The chemical problem here is a mixed surface. The target, a DHH family phosphoesterase from Tetragenococcus muriaticus, offers a patch built mostly from helices, with a short strand and some loops at its edges. Leucines, tyrosines and an alanine give a binder something greasy to cover, but serines, acids and a few basic residues are scattered among them. A good partner must bury the apolar spots without stranding the polar ones, and must place its own charges where they meet opposite charges. Every structure and every outcome described here was computed, not measured, so the effects on binding are model predictions rather than experimental findings.

The target sequence: MRYLLSSDLDSYLQMSELVARSEYVTKNIVVAVASQNEIYDNITASKAADTLLSMNDIEAAFVITKQREQEISINARSTGNINVQRIMEKLGGGGHFSNAATQIKDKSVENVRKMLINELKQLNEKE

The starting binder, a 65-residue minibinder: MKTFKTKEELEKYLVKKLSKLFKIAVKGYEKGIGDDELAKKQKKLAIQNAENNMKFAKKVLDEFN

Here is the predicted structure of the unmutated complex.
Amino acid sequence: MRYLLSSDLDSYLQMSELVARSEYVTKNIVVAVASQNEIYDNITASKAADTLLSMNDIEAAFVITKQREQEISINARSTGNINVQRIMEKLGGGGHFSNAATQIKDKSVENVRKMLINELKQLNEKE
Amino acid sequence: MKTFKTKEELEKYLVKKLSKLFKIAVKGYEKGIGDDELAKKQKKLAIQNAENNMKFAKKVLDEFN
């Protein structure tokens, strides 16, 4: 009789759900929006963003999760061609050029998605 | 914390979970009706995720003892 402890299994399945929820916003940028009903830890959200970047032609990934009851997080990663630090700073966060984040209080995952999309549109309009 | 008495119980659990994940990814690419570039990219992403999930499931099943 064999038993498997499910903590690593559950962590993988949560990360993979974030990947499954990802959608291209542009040809090289993806945004994943988690369920409002689930709490994620920061490591799982970060692993989802890194996993997305390992996939073909994705240059930046933004993962939107609820990590605390009243707080929505964005974990942002890029390959080095897109300054995710600047984008996260416009939303009140920060970090590094290719590795940045923000936390937004008293908003839904859908509200935060709309805020992020608006900032990404403004980046395109500078062309 | 979940425990499994048999490999068959674990396999059934994995099939159920992976099927749910694939359905989520398919809904995302169905939004891109037609053959536009983003719809094609979304489909490739869903397939890559499914392949990664199947590799993970195989690893977990192989490690069950």

The starting binder laid two helices across the site. From helix 1, L21 and I24 covered the target's S16, E17, A20 and R21, K17 rested on L13, and K31 formed a salt bridge with E23. From helix 2, K41 paired with D57, Q42 hydrogen-bonded to the backbone of S22 and Y24, L45 covered Y24 and M55, and N49, N52 and N53 bonded around Y12 and S16. F56 lay on L9 and Y12. The two ends of the chain, including F4 and F64, reached the target's first residues and L9. This design was the first baseline.

The first trial made the substitution L21E in the middle of helix 1. It scored below the baseline, which stayed unchanged. Leucine had lain against the target's S16 and E17. Glutamate kept those neighbors and added hydrogen bonds to S16 and to the backbone of E17, while the binder's N49 lost its side-chain bond to S16. The likely cost was charge: an acid had replaced an apolar group right beside the target's own acid, E17.

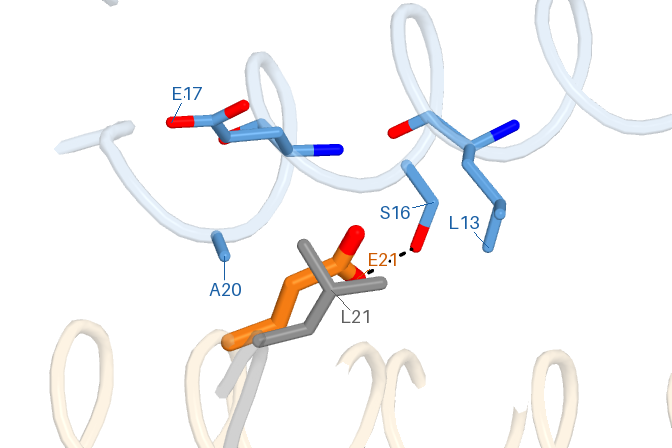
Close-up of L21E beside target residues L13, S16, E17 and A20, with the old side chain in gray, the new one in orange and the target in blue. These views use one predicted model apiece and draw its polar contacts as dashes; the text counts only contacts that most of the models share.

The next trial tested E63D, near the end of helix 2. It was predicted to be neutral, and the baseline was kept. Neither side chain held a lasting contact with the target, and both carry the same negative charge, so there was little for the substitution to alter.

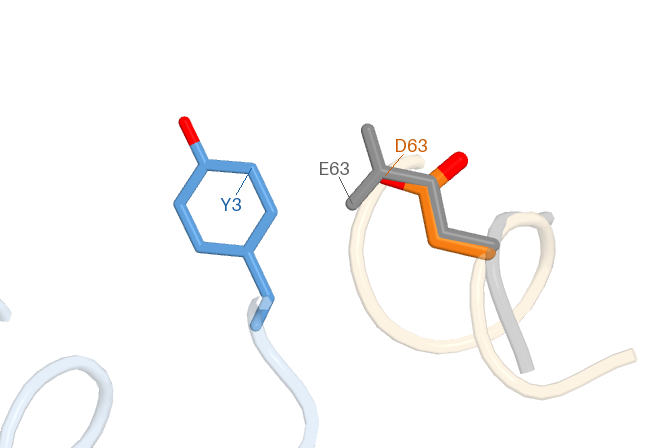
Close-up of E63D, with target residue Y3 drawn.

G32L came next, toward the end of helix 1. This substitution was predicted to stabilize the complex, and it was carried forward into a new baseline. Glycine had no side chain to offer, whereas leucine made a light contact with the target's Y24. Elsewhere, the binder's L10 settled on Y3 and K31 lay closer along E23, although N49 lost its hydrogen bonds to S16. The added apolar bulk may have helped, but so slight a direct contact doesn't fully explain the gain.

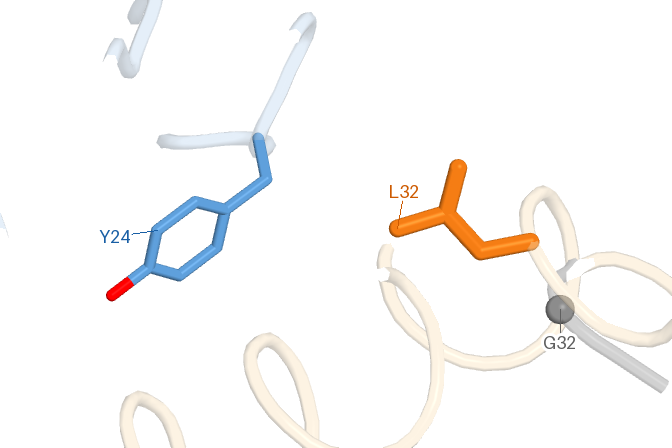
Close-up of G32L, with target residue Y24 drawn.

Position 21 was then revisited with L21I. The new side chain scored level with the baseline, so L21 stayed. Leucine had covered S16, E17 and A20; isoleucine covered L13, S16 and E17. N49 regained its bonds to S16, while K31 and Q42 lost their packing against E23 and L38 left T26. Both residues are apolar and of the same size, which probably explains why the exchange was tolerated where glutamate was not.

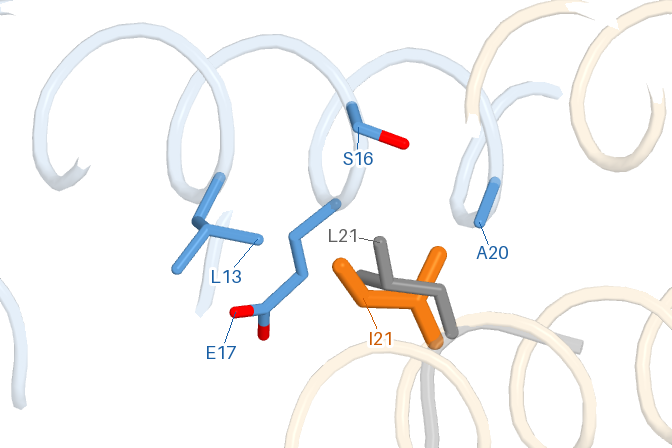
Close-up of L21I, with target residues L13, S16, E17 and A20 drawn.

The following trial combined F4D in the N-terminal loop with Q42S and L45N in helix 2. The modelled interface deteriorated severely, and all three substitutions were dropped. F4 had rested on the target's Y3 and bonded to it backbone to backbone; D4 held no lasting contact. S42 kept a bond to the backbone of Y24 but lost the one to S22. N45 still lay on Y24 and M55 and gained a hydrogen bond to Y24. Binder residue Y13 picked up contacts with L9, D10 and L13, yet K2 and L10 lost theirs. Losing apolar surface at two positions is a plausible cause, though the trial can't divide the blame.

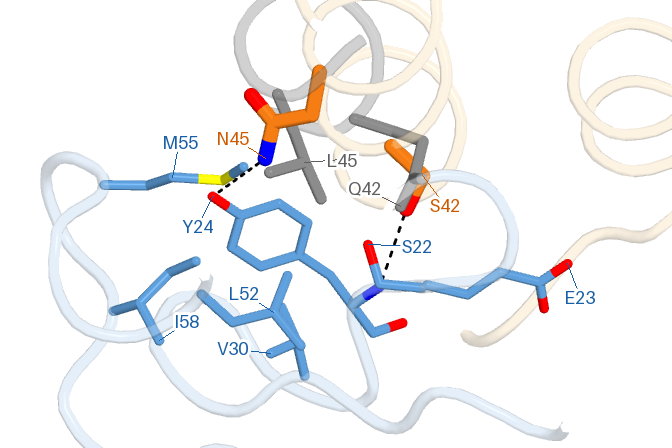
Close-up of L45N and Q42S, with target residues S22, E23, Y24, V30, L52, M55 and I58 drawn.

Another group joined T3W and K5V in the loop to I24W in helix 1. It scored far below the baseline, which again stood. W3 moved from the target's L4 to R2 and L5, and V5 lost the faint touch K5 had made on M1. I24 had covered E17, A20 and R21, but W24 covered only A20 and R21. The much larger tryptophan may have fitted poorly at position 24, although the three changes weren't separated.

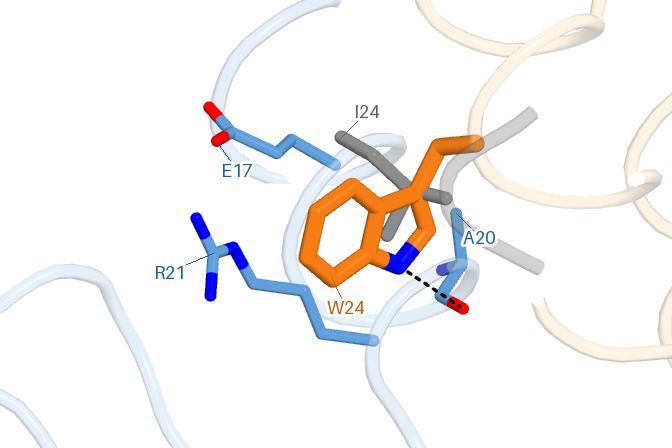
Close-up of I24W, with target residues E17, A20 and R21 drawn.

F4Q, L18F and L32E were tried together next. The set was predicted to destabilize the complex, and none of it was kept. Q4 lost the contacts that F4 had made with the target's Y3, and E32 lost the light touch of L32 on Y24. F18, by contrast, lay firmly on Y12 and L13, where L18 had only grazed L13. N49 regained its bonds to S16, while T3 left L4 and I24 left E17. One reading is that polar groups at positions 4 and 32 cost more than the new aromatic ring returned, but the trial doesn't isolate any of them.

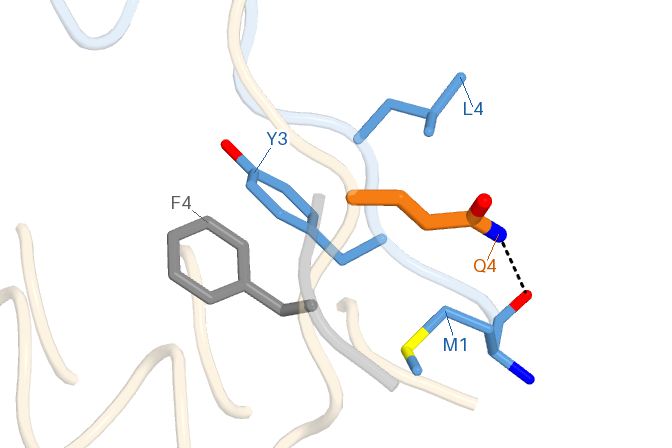
Close-up of F4Q with the old binder laid onto the new pose, and target residues M1, Y3 and L4 drawn.

M1S altered the first residue of the binder. On its own it was predicted to be neutral, so M1 remained. Methionine had touched the target's L4 and L5 lightly, and serine touched only L5, just as lightly. N49 again recovered its bonds to S16. With so little contact at stake, a smaller polar residue cost nothing noticeable.

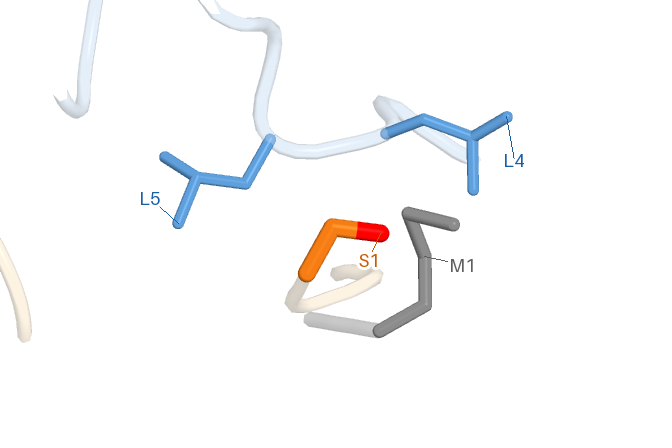
Close-up of M1S, with target residues L4 and L5 drawn.

The same position then received M1D. It too came out about even with the baseline and was not adopted. The faint contact moved from L4 and L5 to the target's D10. Two acids would not be expected to attract each other, but the touch was slight, which fits the small effect.

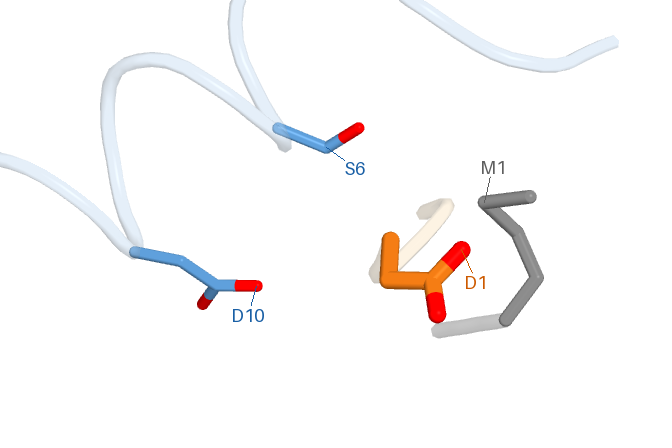
Close-up of M1D with the old binder laid onto the new pose, and target residues S6 and D10 drawn.

M1L, L10K and L18F formed the next combination. It scored far below the baseline and was rejected. L1 gained packing on L4 and S6, K10 stayed on Y3 and bonded to the backbone of L4, and F18 now lay on L9. K17 also formed a salt bridge with D10. Against these gains, L21 lost both S16 and E17. The new contacts evidently didn't compensate, perhaps because a charge had replaced the apolar L10, though the cause remains shared among three changes.

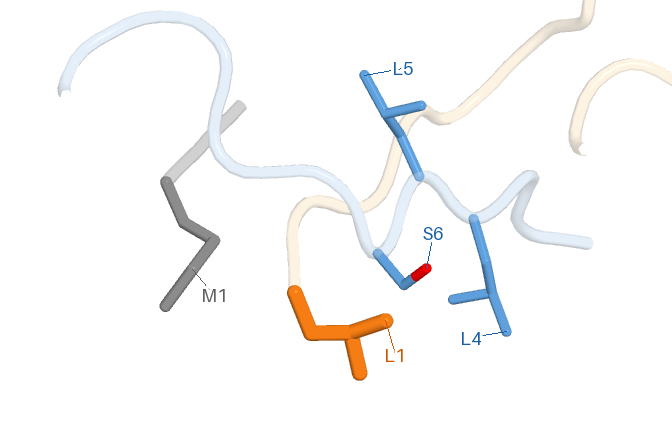
Close-up of M1L with the old binder laid onto the new pose, and target residues L4, L5 and S6 drawn.

In helix 2, Q42V was tested alone. It was predicted to be deleterious, and Q42 was retained. Glutamine had bonded to the backbone of S22 and Y24 and lain against E23; valine only rested on Y24. F4 and K2 also lost contacts at the other end of the interface. Valine's side chain can't form hydrogen bonds, so the loss of those two is the simplest explanation.

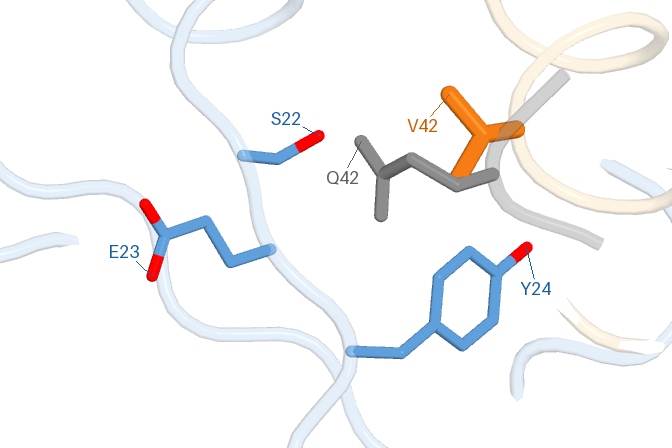
Close-up of Q42V, with target residues S22, E23 and Y24 drawn.

L18I followed in helix 1. The prediction was again neutral, and L18 stayed. Leucine's slight touch on the target's L13 disappeared, while M1 moved onto L5, N49 bonded to S16, and Q42 left E23. Since the original contact was weak and the new side chain equally apolar, a small effect is unsurprising.

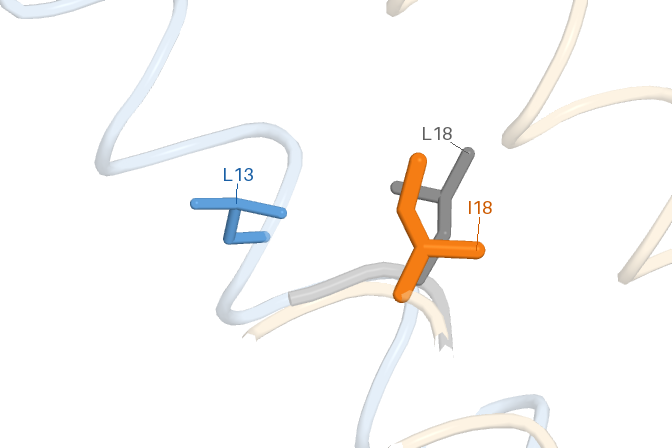
Close-up of L18I, with target residue L13 drawn.

L10Y put an aromatic ring near the start of helix 1. Alone, it was predicted to destabilize the complex strongly, and it was not kept. Y10 still covered Y3 and added L5, and K7, Y13 and K17 gained contacts as well. However, L21 lost S16 and E17, as it had in the combination containing L10K. The larger side chain may have disturbed the fit of the helix, since its local contacts alone would not predict such a fall.

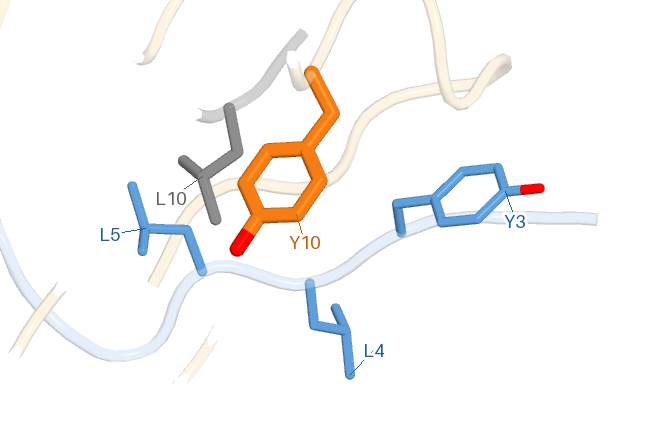
Close-up of L10Y with the old binder laid onto the new pose, and target residues Y3, L4 and L5 drawn.

Next came N53F in helix 2. It matched the baseline and was not carried forward. The asparagine side chain had bonded to Y12 and S16. Phenylalanine gave up those bonds but packed on Y12 and L13, and the backbone bond from position 53 to Y12 survived. Apolar contact seems to have made up for the lost polar contact.

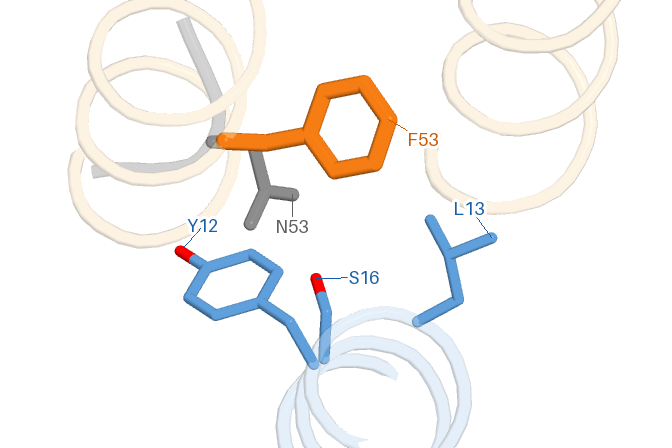
Close-up of N53F, with target residues Y12, L13 and S16 drawn.

T3V, I47T and N49F were then combined. Their joint effect was predicted to be neutral, and the baseline held. V3 lost the contact T3 had made with L4, and position 47 touched nothing before or after. F49 extended N49's contact with V19 to S16 and A20, but the backbone bonds from N52 and N53 to Y12 disappeared. Gains and losses may have cancelled out.

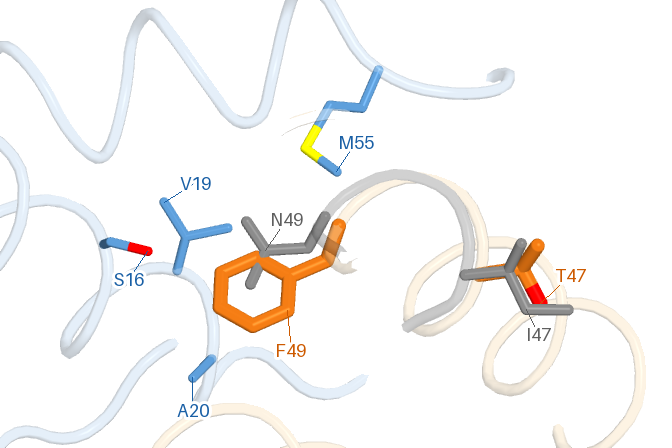
Close-up of N49F and I47T, with target residues S16, V19, A20 and M55 drawn.

N49F was also tried alone, with the same neutral outcome and no change of baseline. The ring again covered S16, V19 and A20, while I24 lost E17, A25 lost A20, and N52 lost its backbone bond to Y12. Broader apolar cover on one side was probably offset by looser contacts around it.

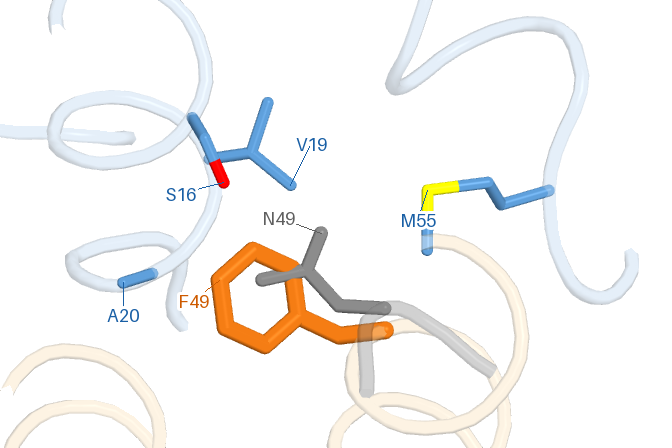
Close-up of N49F, with target residues S16, V19, A20 and M55 drawn.

N53Q kept the amide group but lengthened the side chain. It scored below the baseline and was set aside. Q53 still lay on Y12, but the side-chain bonds to Y12 and S16 and the backbone bond to Y12 were all gone. Unlike phenylalanine, it gained no new apolar neighbor in exchange, which may be why it fared worse.

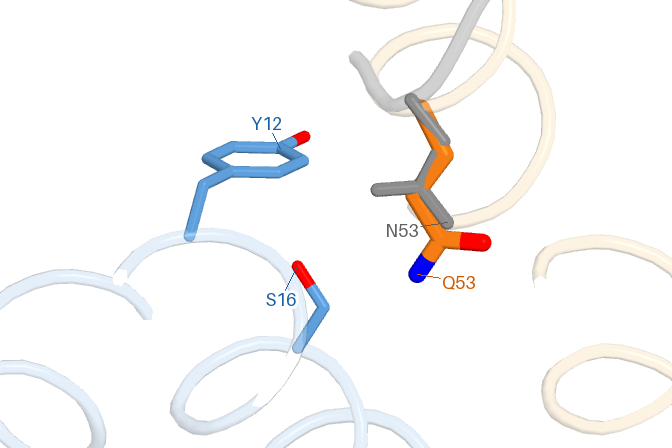
Close-up of N53Q, with target residues Y12 and S16 drawn.

M1S, L18F and L21I were next made together. The modelled interface improved, and all three substitutions joined G32L in the new baseline. S1 formed a backbone hydrogen bond to the target's D10. F18 covered Y12 and L13, and I21 kept S16 and E17 while leaving A20. Nearby, F4 and Y13 settled on L9 and T3 moved from L4 to Y3, although K2 lost its contacts with L5. Because M1S and L21I had each been neutral alone, the larger aromatic surface of F18 may have mattered most, but L18F was never tested by itself, and the three may have worked jointly.

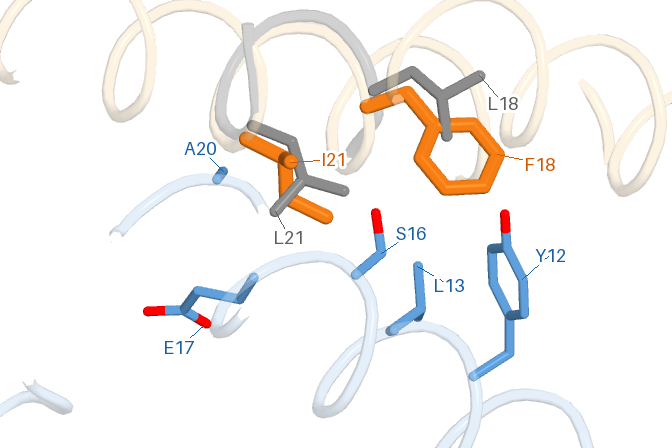
Close-up of L21I and L18F, with target residues Y12, L13, S16, E17 and A20 drawn.

From this new baseline, a trial combined S1N, K17Y and L38D. It was predicted to be deleterious, and the baseline was left as it was. N1 lost the backbone bond to D10 and only brushed L5. Y17 stayed on L13, while D38 lost L38's light contacts with Y24, T26 and K27. K20 gained a salt bridge with E17, and L45 reached L52, but K41 no longer packed on K27. The lost contacts at both ends are consistent with the result, without showing which substitution was responsible.

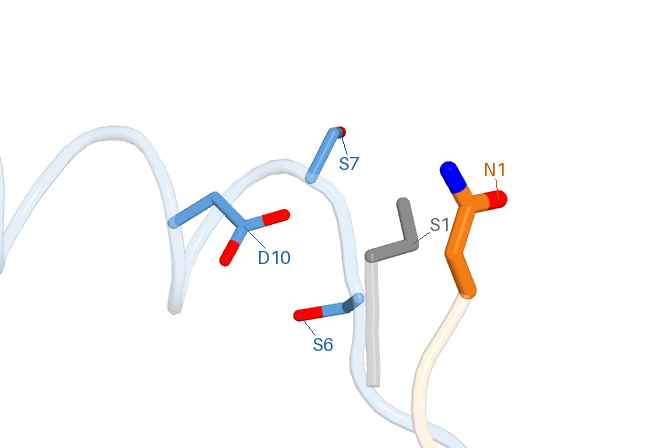
Close-up of S1N, with target residues S6, S7 and D10 drawn.

The best design overall was therefore the starting binder with M1S, L18F, L21I and G32L, predicted to be better than the start.

The final binder: SKTFKTKEELEKYLVKKFSKIFKIAVKGYEKLIGDDELAKKQKKLAIQNAENNMKFAKKVLDEFN

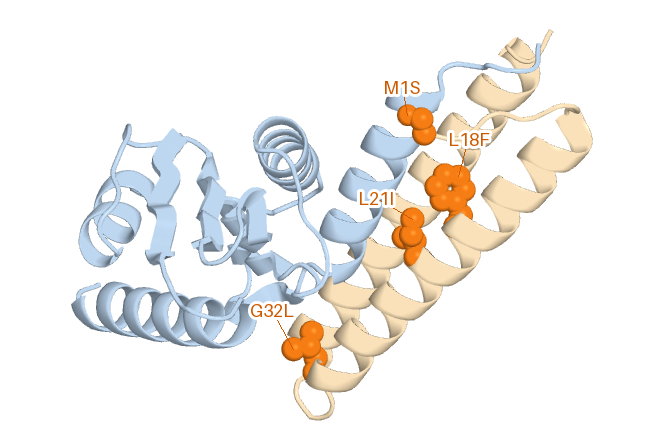
The whole final complex, with the target in pale blue, the binder in pale orange and the side chains that differ from the start as orange spheres.

Taken together, the predictions favor a binder whose first helix presents an apolar face to the target. At position 10, leucine was preferred: tyrosine failed alone, and lysine failed within a group. Position 21, beside the target's S16 and E17, accepted leucine or isoleucine but not glutamate. Phenylalanine at position 18 covered Y12 and L13 in the best design, yet it also appeared in two losing groups, so its value seems to depend on its partners. Leucine was better than glycine at position 32. I24, over E17, A20 and R21, is best left alone, though tryptophan was tested there only in company. The same caution applies to F4, near Y3 and L9, where aspartate and glutamine both appeared in losing groups.

The second helix needs more polar precision. Glutamine at position 42 should keep its hydrogen bonds to the backbone of S22 and Y24; valine was worse. At position 53, asparagine and phenylalanine scored alike, one by bonding and the other by packing, while glutamine did neither well enough. Position 49 tolerated asparagine or phenylalanine. L45 on Y24 and M55, F56 on L9 and Y12, and the salt bridges from K41 to D57 and K31 to E23 look sensible to preserve, but none was tested alone. Position 1 was forgiving by itself, and position 63 showed no sensitivity to a shorter acid. What to avoid, above all, is an acid beside E17, a side chain at position 42 that can't hydrogen-bond, and extra bulk at position 10.